The target is large ribosomal subunit protein uL6.

Target sequence: MSRVGNRVLVVPAGVTVDISASNFVSVTGKLGKLERAFSPKVKITLQDNTLTTQRLNEEKATKQLHGTTNALLANMLKGVSEGFQINLEIKGVGYKAELKGNKLVVAAGYSHLVTLDIPSNVEVKVPKPVEISVKGIDKQAVGAFAAVVREIRKPNPYSGKGISYKGEKIRRKEGKTASK

Starting nanobody, numbered sequentially along the chain: QVQLVESGGGSVQAGGSLRLSCAASGKTFIIKILGWFRQAPGKEREGVAALVRFIRLTYYADSVKGRFTVSLDNAKNTVYLQMNSLKPEDTALYYCAARGRYSILDLNPGDIDYWGQGTQVTVSA

Here is the predicted structure of the unmutated complex.
Amino acid sequence: MSRVGNRVLVVPAGVTVDISASNFVSVTGKLGKLERAFSPKVKITLQDNTLTTQRLNEEKATKQLHGTTNALLANMLKGVSEGFQINLEIKGVGYKAELKGNKLVVAAGYSHLVTLDIPSNVEVKVPKPVEISVKGIDKQAVGAFAAVVREIRKPNPYSGKGISYKGEKIRRKEGKTASK
Amino acid sequence: QVQLVESGGGSVQAGGSLRLSCAASGKTFIIKILGWFRQAPGKEREGVAALVRFIRLTYYADSVKGRFTVSLDNAKNTVYLQMNSLKPEDTALYYCAARGRYSILDLNPGDIDYWGQGTQVTVSA
């Protein structure tokens, strides 16, 4: 049972929400516009500058959709008004990132450079060779791209080398030995 | 659990086109990567194309770049492979594939969590 679905969402100043009869929702703010189709099993109501969600039955799957729908709407409101950002950091001698056109190029200890095309719905910056910033209005897109970049070389628990989220706590392990 | 069902296979002459579809069902929310692999008789299964769900990050095998396009309809939980300018060398059993975690797209079959049963594509000279 999800308490998240019962949250009342306040529409930020300068944000416009349009809800079609088919549960297609368009959210427009100063940073851009997001659109999404939602399950008809969850009713979405805009009243007095607030969004509410109401499940239409008590099935377990519908209760899960209720919470998910509310959370996604909240993310859309925040995304078009404030945006989302994930910062990554790189540790390791010779490890670095560079922007080349619309591509992120990463040296992370492989025999070759890893090159990723940057999706149109995220903005990537490399303020320093060991720092990567992923920004955008679509929380899922920002999270997905940041996760792919981290997966180029996940942090090694023994050496601490790799790509991690800024502020991520890395479990460190001692070197493996039979006497220890 | 996730189920993947392919369709759209068939026979076509060289230079022709086919569009494969793969419908995902079950716990589809866990899927992060969707793609296509193929296996010709006597050969190992090889990656063809893949995409990261929720963003437009795609990968293609060198042998199909410029001819094949992978795409996704999130509303239908369906991934497509548009195959143009088909060659006899494209003849194979084509598998839909899904992974439950994000990764770089290296088209490695060992990293796939879910497979379809496959659909046959035959390209005659």

All structures and binding effects here are computed predictions, not laboratory measurements.

What happens with methionine in place of Val52, histidine in place of Phe54 and isoleucine in place of Tyr59, all in the binder's CDR2? Predicted binding is much weaker than for the starting design. Originally, Val52 rests against target Val148 and Phe54 against target Gln140, while Tyr59 has no consistent partner. The variant cannot be placed reliably, and no single mutation can be blamed.

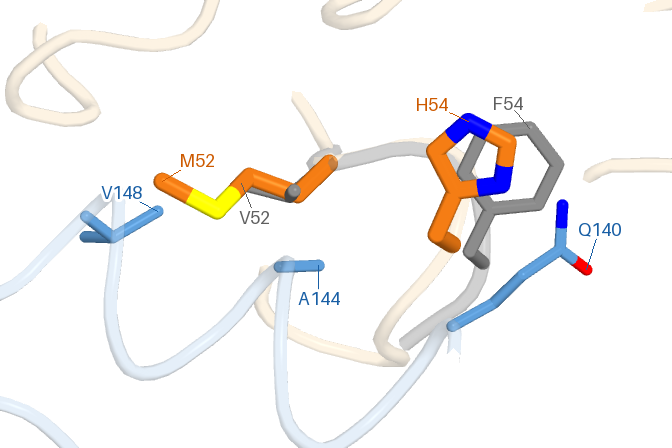
His54 and Met52 are overlaid on the earlier pose near target Gln140, Ala144 and Val148, with old side chains gray, new ones orange and target residues blue. Each close-up shows one of several predicted models, with close polar atoms joined by dashes; the discussion ignores those that don't recur across predictions.

How does the binder fare with aspartate in place of Ile55 in CDR2 and valine in place of Tyr102 in CDR3? Predicted affinity falls sharply. In the incumbent, the best design so far, Ile55 nestles among target Pro119, Ala141, Ala144 and Phe145, and Tyr102 covers target Ala144, Ala147 and Val148. No dependable pose emerges, but this nonpolar surface plausibly suits neither a charge nor a shortened side chain.

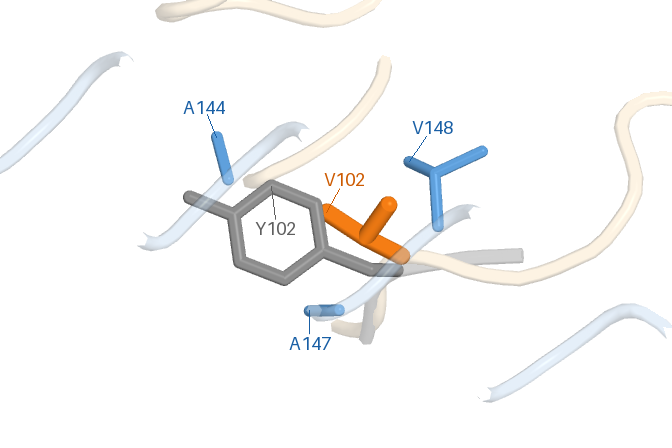
Val102 is overlaid on the earlier pose beside target Ala144, Ala147 and Val148.

What about serine in place of Ile55 and tyrosine in place of Leu57? This variant is far less likely to bind, by the model. The incumbent's Leu57 lies against target Asp117 and Val148, while the variant's contacts are uncertain. Small, polar serine probably fills the Ile55 site poorly, though the tyrosine may also contribute.

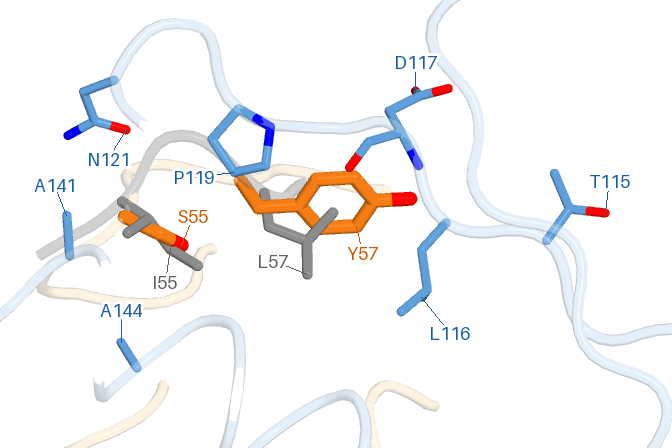
Ser55 and Tyr57 are superimposed on the earlier pose near target Asp117, Pro119 and Ala144.

What follows from tyrosine in place of Phe54 and glutamate in place of Tyr102? The variant comes out far behind in the prediction. Tyr54 still meets target Gln140, and Glu102 keeps target Ala147 and Val148 but loses Ala144. Binder Leu57 also parts from target Asp117. A carboxylate against a nonpolar helix face seems the likelier cost.

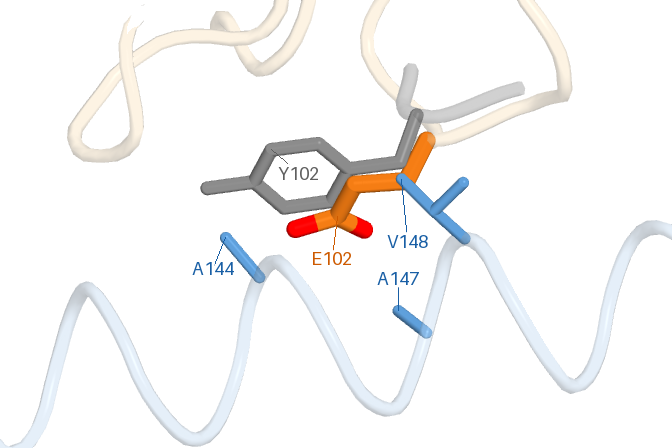
Glu102 is shown with target Ala144, Ala147 and Val148.

What is the effect of arginine in place of Ser103 and isoleucine in place of Leu105, both in CDR3? Predicted binding is stronger, and this variant becomes the incumbent. Ser103 only grazes target Val148 and Glu151, whereas Arg103 lies along Glu151 and hydrogen-bonds to target Tyr110 and the backbone of Glu151 and Ile152. Leu105 has no stable contact, but Ile105 settles against target Tyr110, Val114 and Ile152, as binder Ile104 lets go of Ile152. Longer polar reach and added hydrophobic packing may both help.

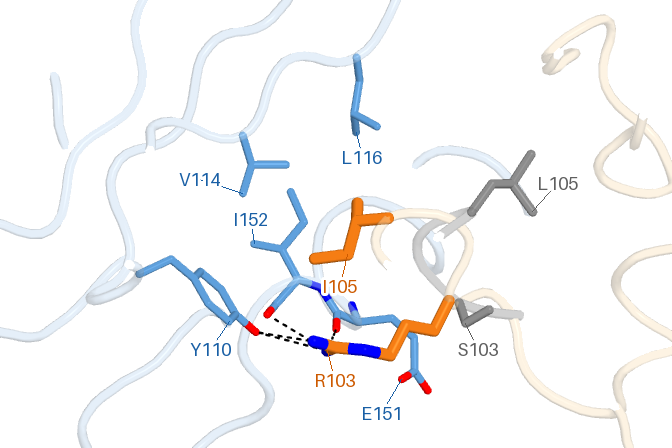
Arg103 and Ile105 appear with target Tyr110, Val114, Glu151 and Ile152.

How do serine in place of Phe54 and aspartate in place of Arg56 affect this incumbent? Predicted affinity rises, and both CDR2 mutations are carried forward. Ser54 retains the contact with target Gln140. Arg56's hydrogen bond to target Ser120 disappears, and Asp56 merely brushes target Pro119. These contacts do not explain the gain.

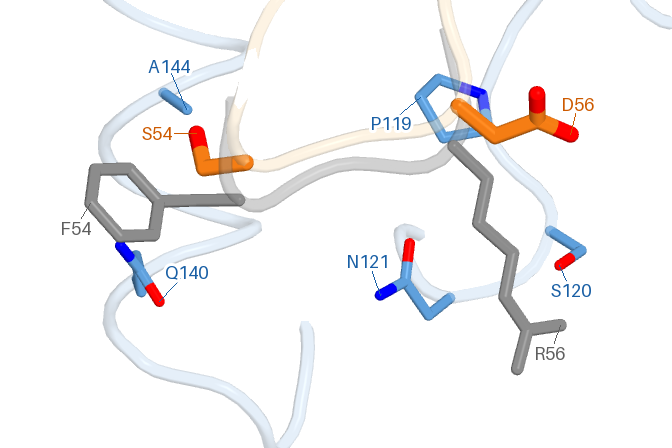
Ser54 and Asp56 appear with target Pro119, Ser120 and Gln140.

What comes of glutamate in place of Asp56, lysine in place of Leu57 and threonine in place of Arg103? The variant is expected to be a much weaker binder. In the incumbent, Leu57 now sits against target Phe145 and Val148, an unpromising home for a charge, and threonine is probably too short to reproduce Arg103's hydrogen bonds. Without a trustworthy pose, both explanations are tentative.

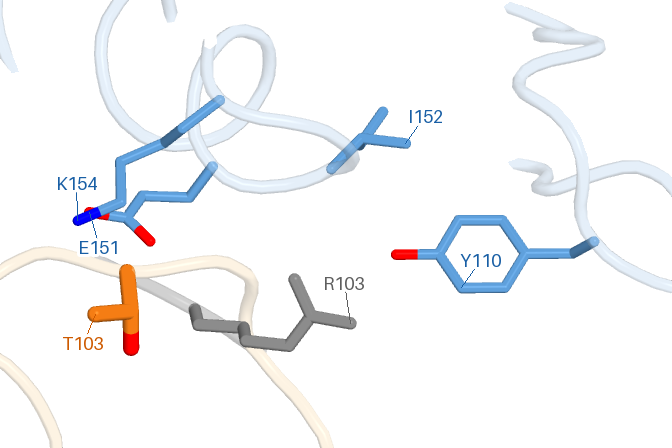
Thr103 is overlaid on the earlier pose near target Tyr110, Glu151 and Ile152.

Where do asparagine in place of Val52 and lysine in place of Arg101 leave the binder? By the model, it is far less likely to bind. The incumbent's Val52 just skims target Val148, while Arg101 in CDR3 forms a salt bridge with target Glu151, despite the like charge of target Lys154 nearby. Lysine keeps the charge but may miss arginine's geometry, or asparagine may be too polar. The variant's placement is too uncertain to tell.

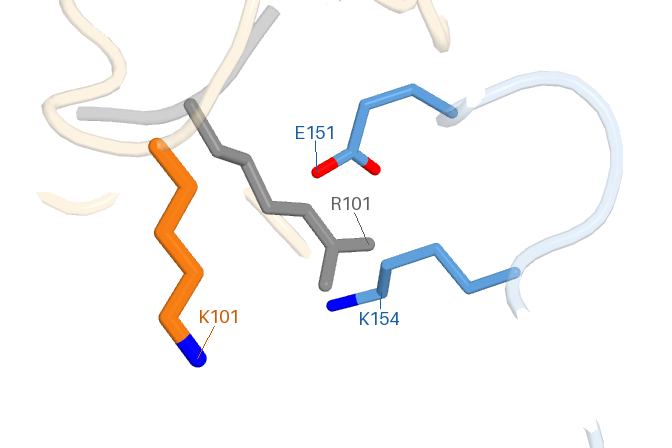
Lys101 is superimposed on the earlier pose beside target Glu151 and Lys154.

What if CDR2 carries proline in place of Ser54, tyrosine in place of Asp56 and phenylalanine in place of Leu57? Predicted affinity drops steeply. The incumbent's contacts here, with target Gln140, Pro119, Phe145 and Val148, give way to no well-defined arrangement. Proline could distort the loop, and two new rings could crowd it.

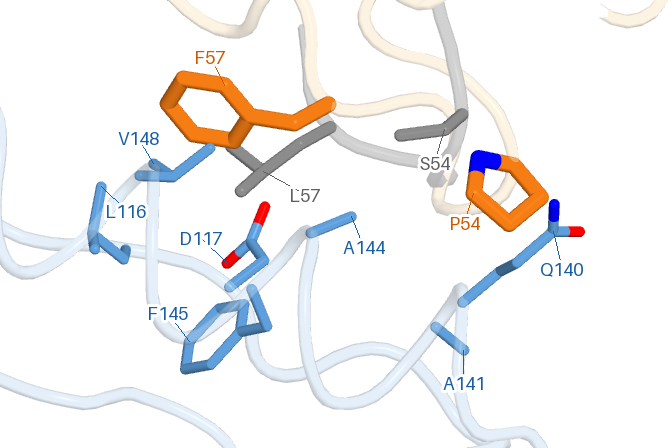
Phe57 and Pro54 are shown with target Gln140, Phe145 and Val148.

How does a variant with glycine in place of Ser54, tyrosine in place of Leu57 and isoleucine in place of Leu107 compare? It comes out behind in the prediction. Gly54 only brushes target Asn121, Gln140 and Ala141, and Tyr57 trades target Phe145 and Val148 for Asp117. Position 107 in CDR3 makes no lasting contact either way. Binder Ile104 gains target Leu116 and Val148, but Ile55 loses target Ala144, suggesting that CDR2 holds the helix more loosely.

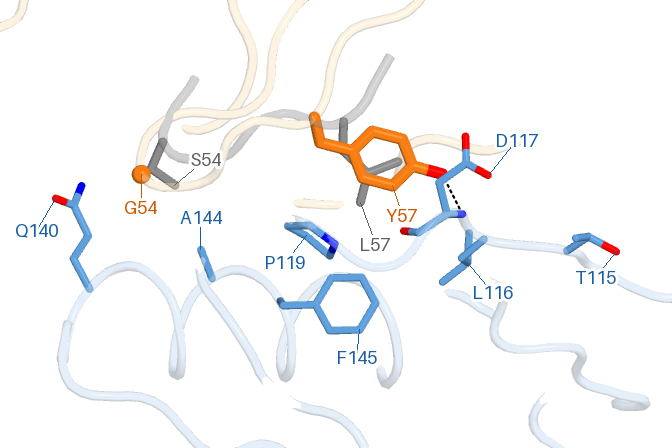
Tyr57 and Gly54 appear with target Asp117, Gln140, Ala144 and Phe145.

What results from phenylalanine in place of Val52, leucine in place of Ile55 and serine in place of Asp56? Predicted binding is far weaker. The new contacts cannot be read with confidence. Ile55's niche between target Pro119 and the helix may demand a particular shape as well as hydrophobicity, or Phe52 may be too bulky beside target Val148.

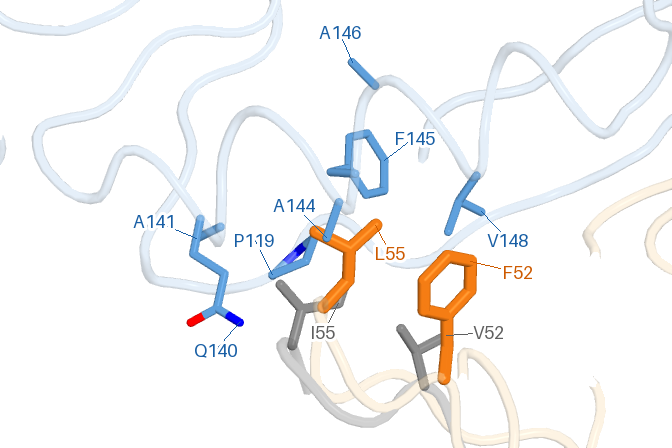
Leu55 and Phe52 are overlaid on the earlier pose near target Pro119, Phe145 and Val148.

And glycine in place of Ser54, phenylalanine in place of Leu57 and leucine in place of Ile104? The prediction puts this variant far behind. Gly54 again makes only glancing contacts, and Phe57 meets target Leu116, Pro119 and Phe145 but leaves Val148. Leu104 loses Ile104's light touch on target Leu116 and Val148. Poorer coverage of target Val148 and Gln140 may outweigh what the ring adds.

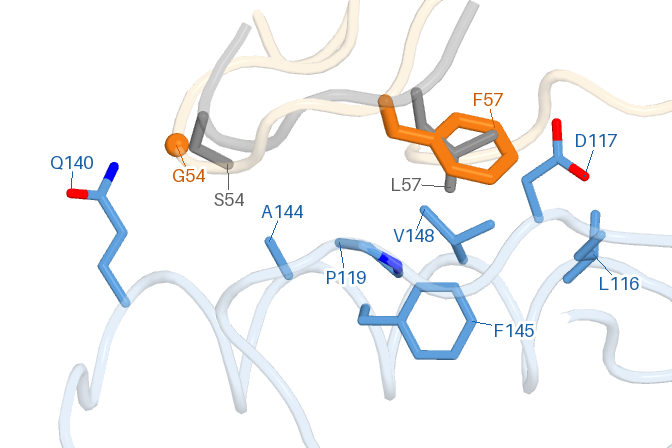
Phe57 and Gly54 are shown with target Leu116, Pro119, Gln140 and Phe145.

What happens with valine in place of Ile33, isoleucine in place of Ser54 and alanine in place of Pro109? The variant is expected to be a stronger binder and becomes the incumbent. Ile54 keeps serine's contact with target Gln140 and adds Ala144, although binder Arg103 loses its hydrogen bond to the backbone of target Ile152. Positions 33 in CDR1 and 109 in CDR3 have no consistent target contact before or after. Extra nonpolar packing by Ile54 is a plausible reason, but its share is not isolated.

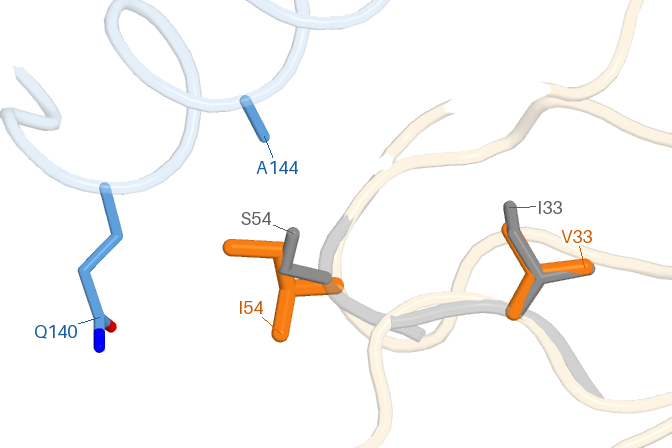
Ile54 and Val33 are shown with target Gln140 and Ala144.

How does the binder respond to phenylalanine in place of Ile55 and glutamine in place of Arg101? Its predicted affinity falls a long way. No reliable complex is modelled, but the ring may overfill Ile55's site by target Pro119 and Phe145, and neutral glutamine cannot keep the salt bridge to target Glu151.

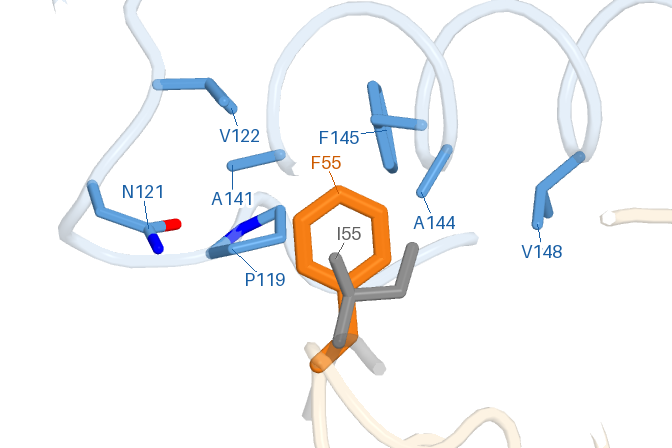
Phe55 appears with target Pro119, Ala141, Ala144 and Phe145.

What about serine in place of Arg103 and leucine in place of Ile105, the starting residues at both positions? Predicted binding is much weaker. Ser103 still touches target Glu151 but lacks the hydrogen bonds to its backbone and to target Tyr110. Leu105 keeps target Val114 and Ile152 while losing Tyr110, and binder Arg101 no longer packs against Glu151. The reversal supports the value of this pair, perhaps through their shared hold on Tyr110.

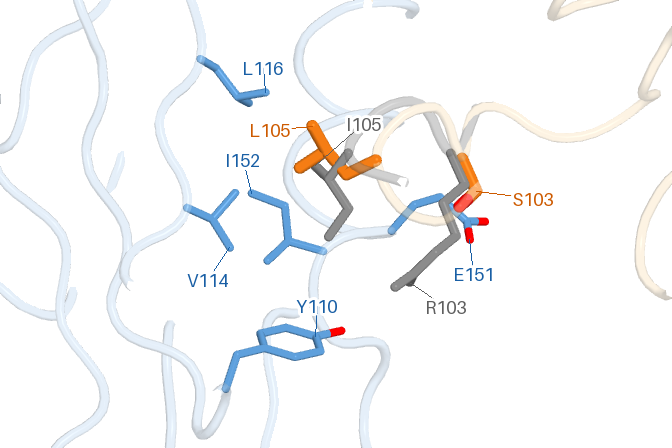
Leu105 and Ser103 appear with target Tyr110, Val114, Glu151 and Ile152.

What do asparagine in place of Tyr102 and tryptophan in place of Ile105 do? They make binding far less likely, by the model. Asn102 retains target Ala147 and Val148 but loses Ala144. Trp105 touches the same target residues as isoleucine, yet binder Arg103 loses its hydrogen bonds to target Tyr110 and the Glu151 backbone. The bulky indole may displace Arg103, or removing the tyrosine may unsettle the loop.

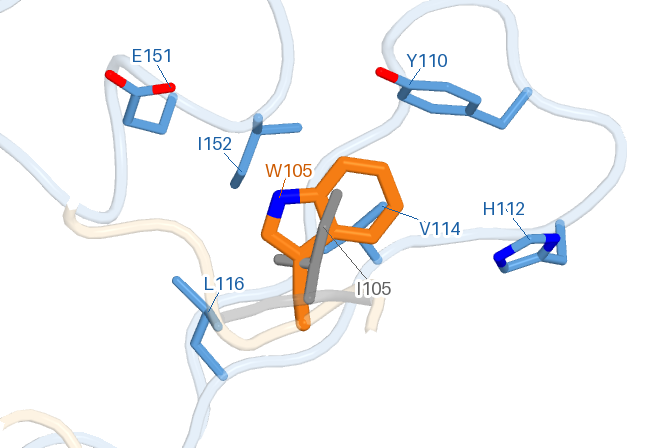
Trp105 is shown with target Tyr110, Val114, Glu151 and Ile152.

The best design overall carries the mutations to Val33, Ile54, Asp56, Arg103, Ile105 and Ala109. Its predicted binding is much stronger than the starting design's, and its interface is modelled with confidence.

Final sequence: QVQLVESGGGSVQAGGSLRLSCAASGKTFIIKVLGWFRQAPGKEREGVAALVRIIDLTYYADSVKGRFTVSLDNAKNTVYLQMNSLKPEDTALYYCAARGRYRIIDLNAGDIDYWGQGTQVTVSA

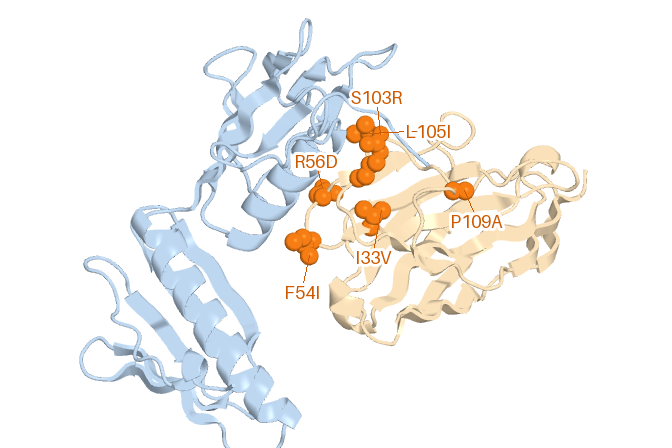
The final complex shows the target in pale blue and the binder in pale orange, with side chains that differ from the start as orange spheres.

Against this target, the predictions favor a fitted hydrophobic surface with polar contacts beside it. In CDR2, that means branched aliphatic side chains: Ile54 on target Gln140 and Ala144, Ile55 among target Pro119, Ala141, Ala144 and Phe145, and Leu57 on target Phe145 and Val148. In CDR3, they favor aromatic Tyr102 across target Ala144, Ala147 and Val148, and compact Ile105 against target Tyr110, Val114 and Ile152. Long, basic side chains supply the polar contacts, with Arg101 forming a salt bridge to target Glu151 and Arg103 hydrogen-bonding to that residue's backbone and to target Tyr110.

The predictions disfavor binders with polar or aromatic replacements at 55 or 57, glycine or proline at 54, smaller residues at 102, tryptophan at 105, or substitutions for Val52, Arg101 or Arg103. Because every variant combines mutations, these preferences are inferred from groups of changes.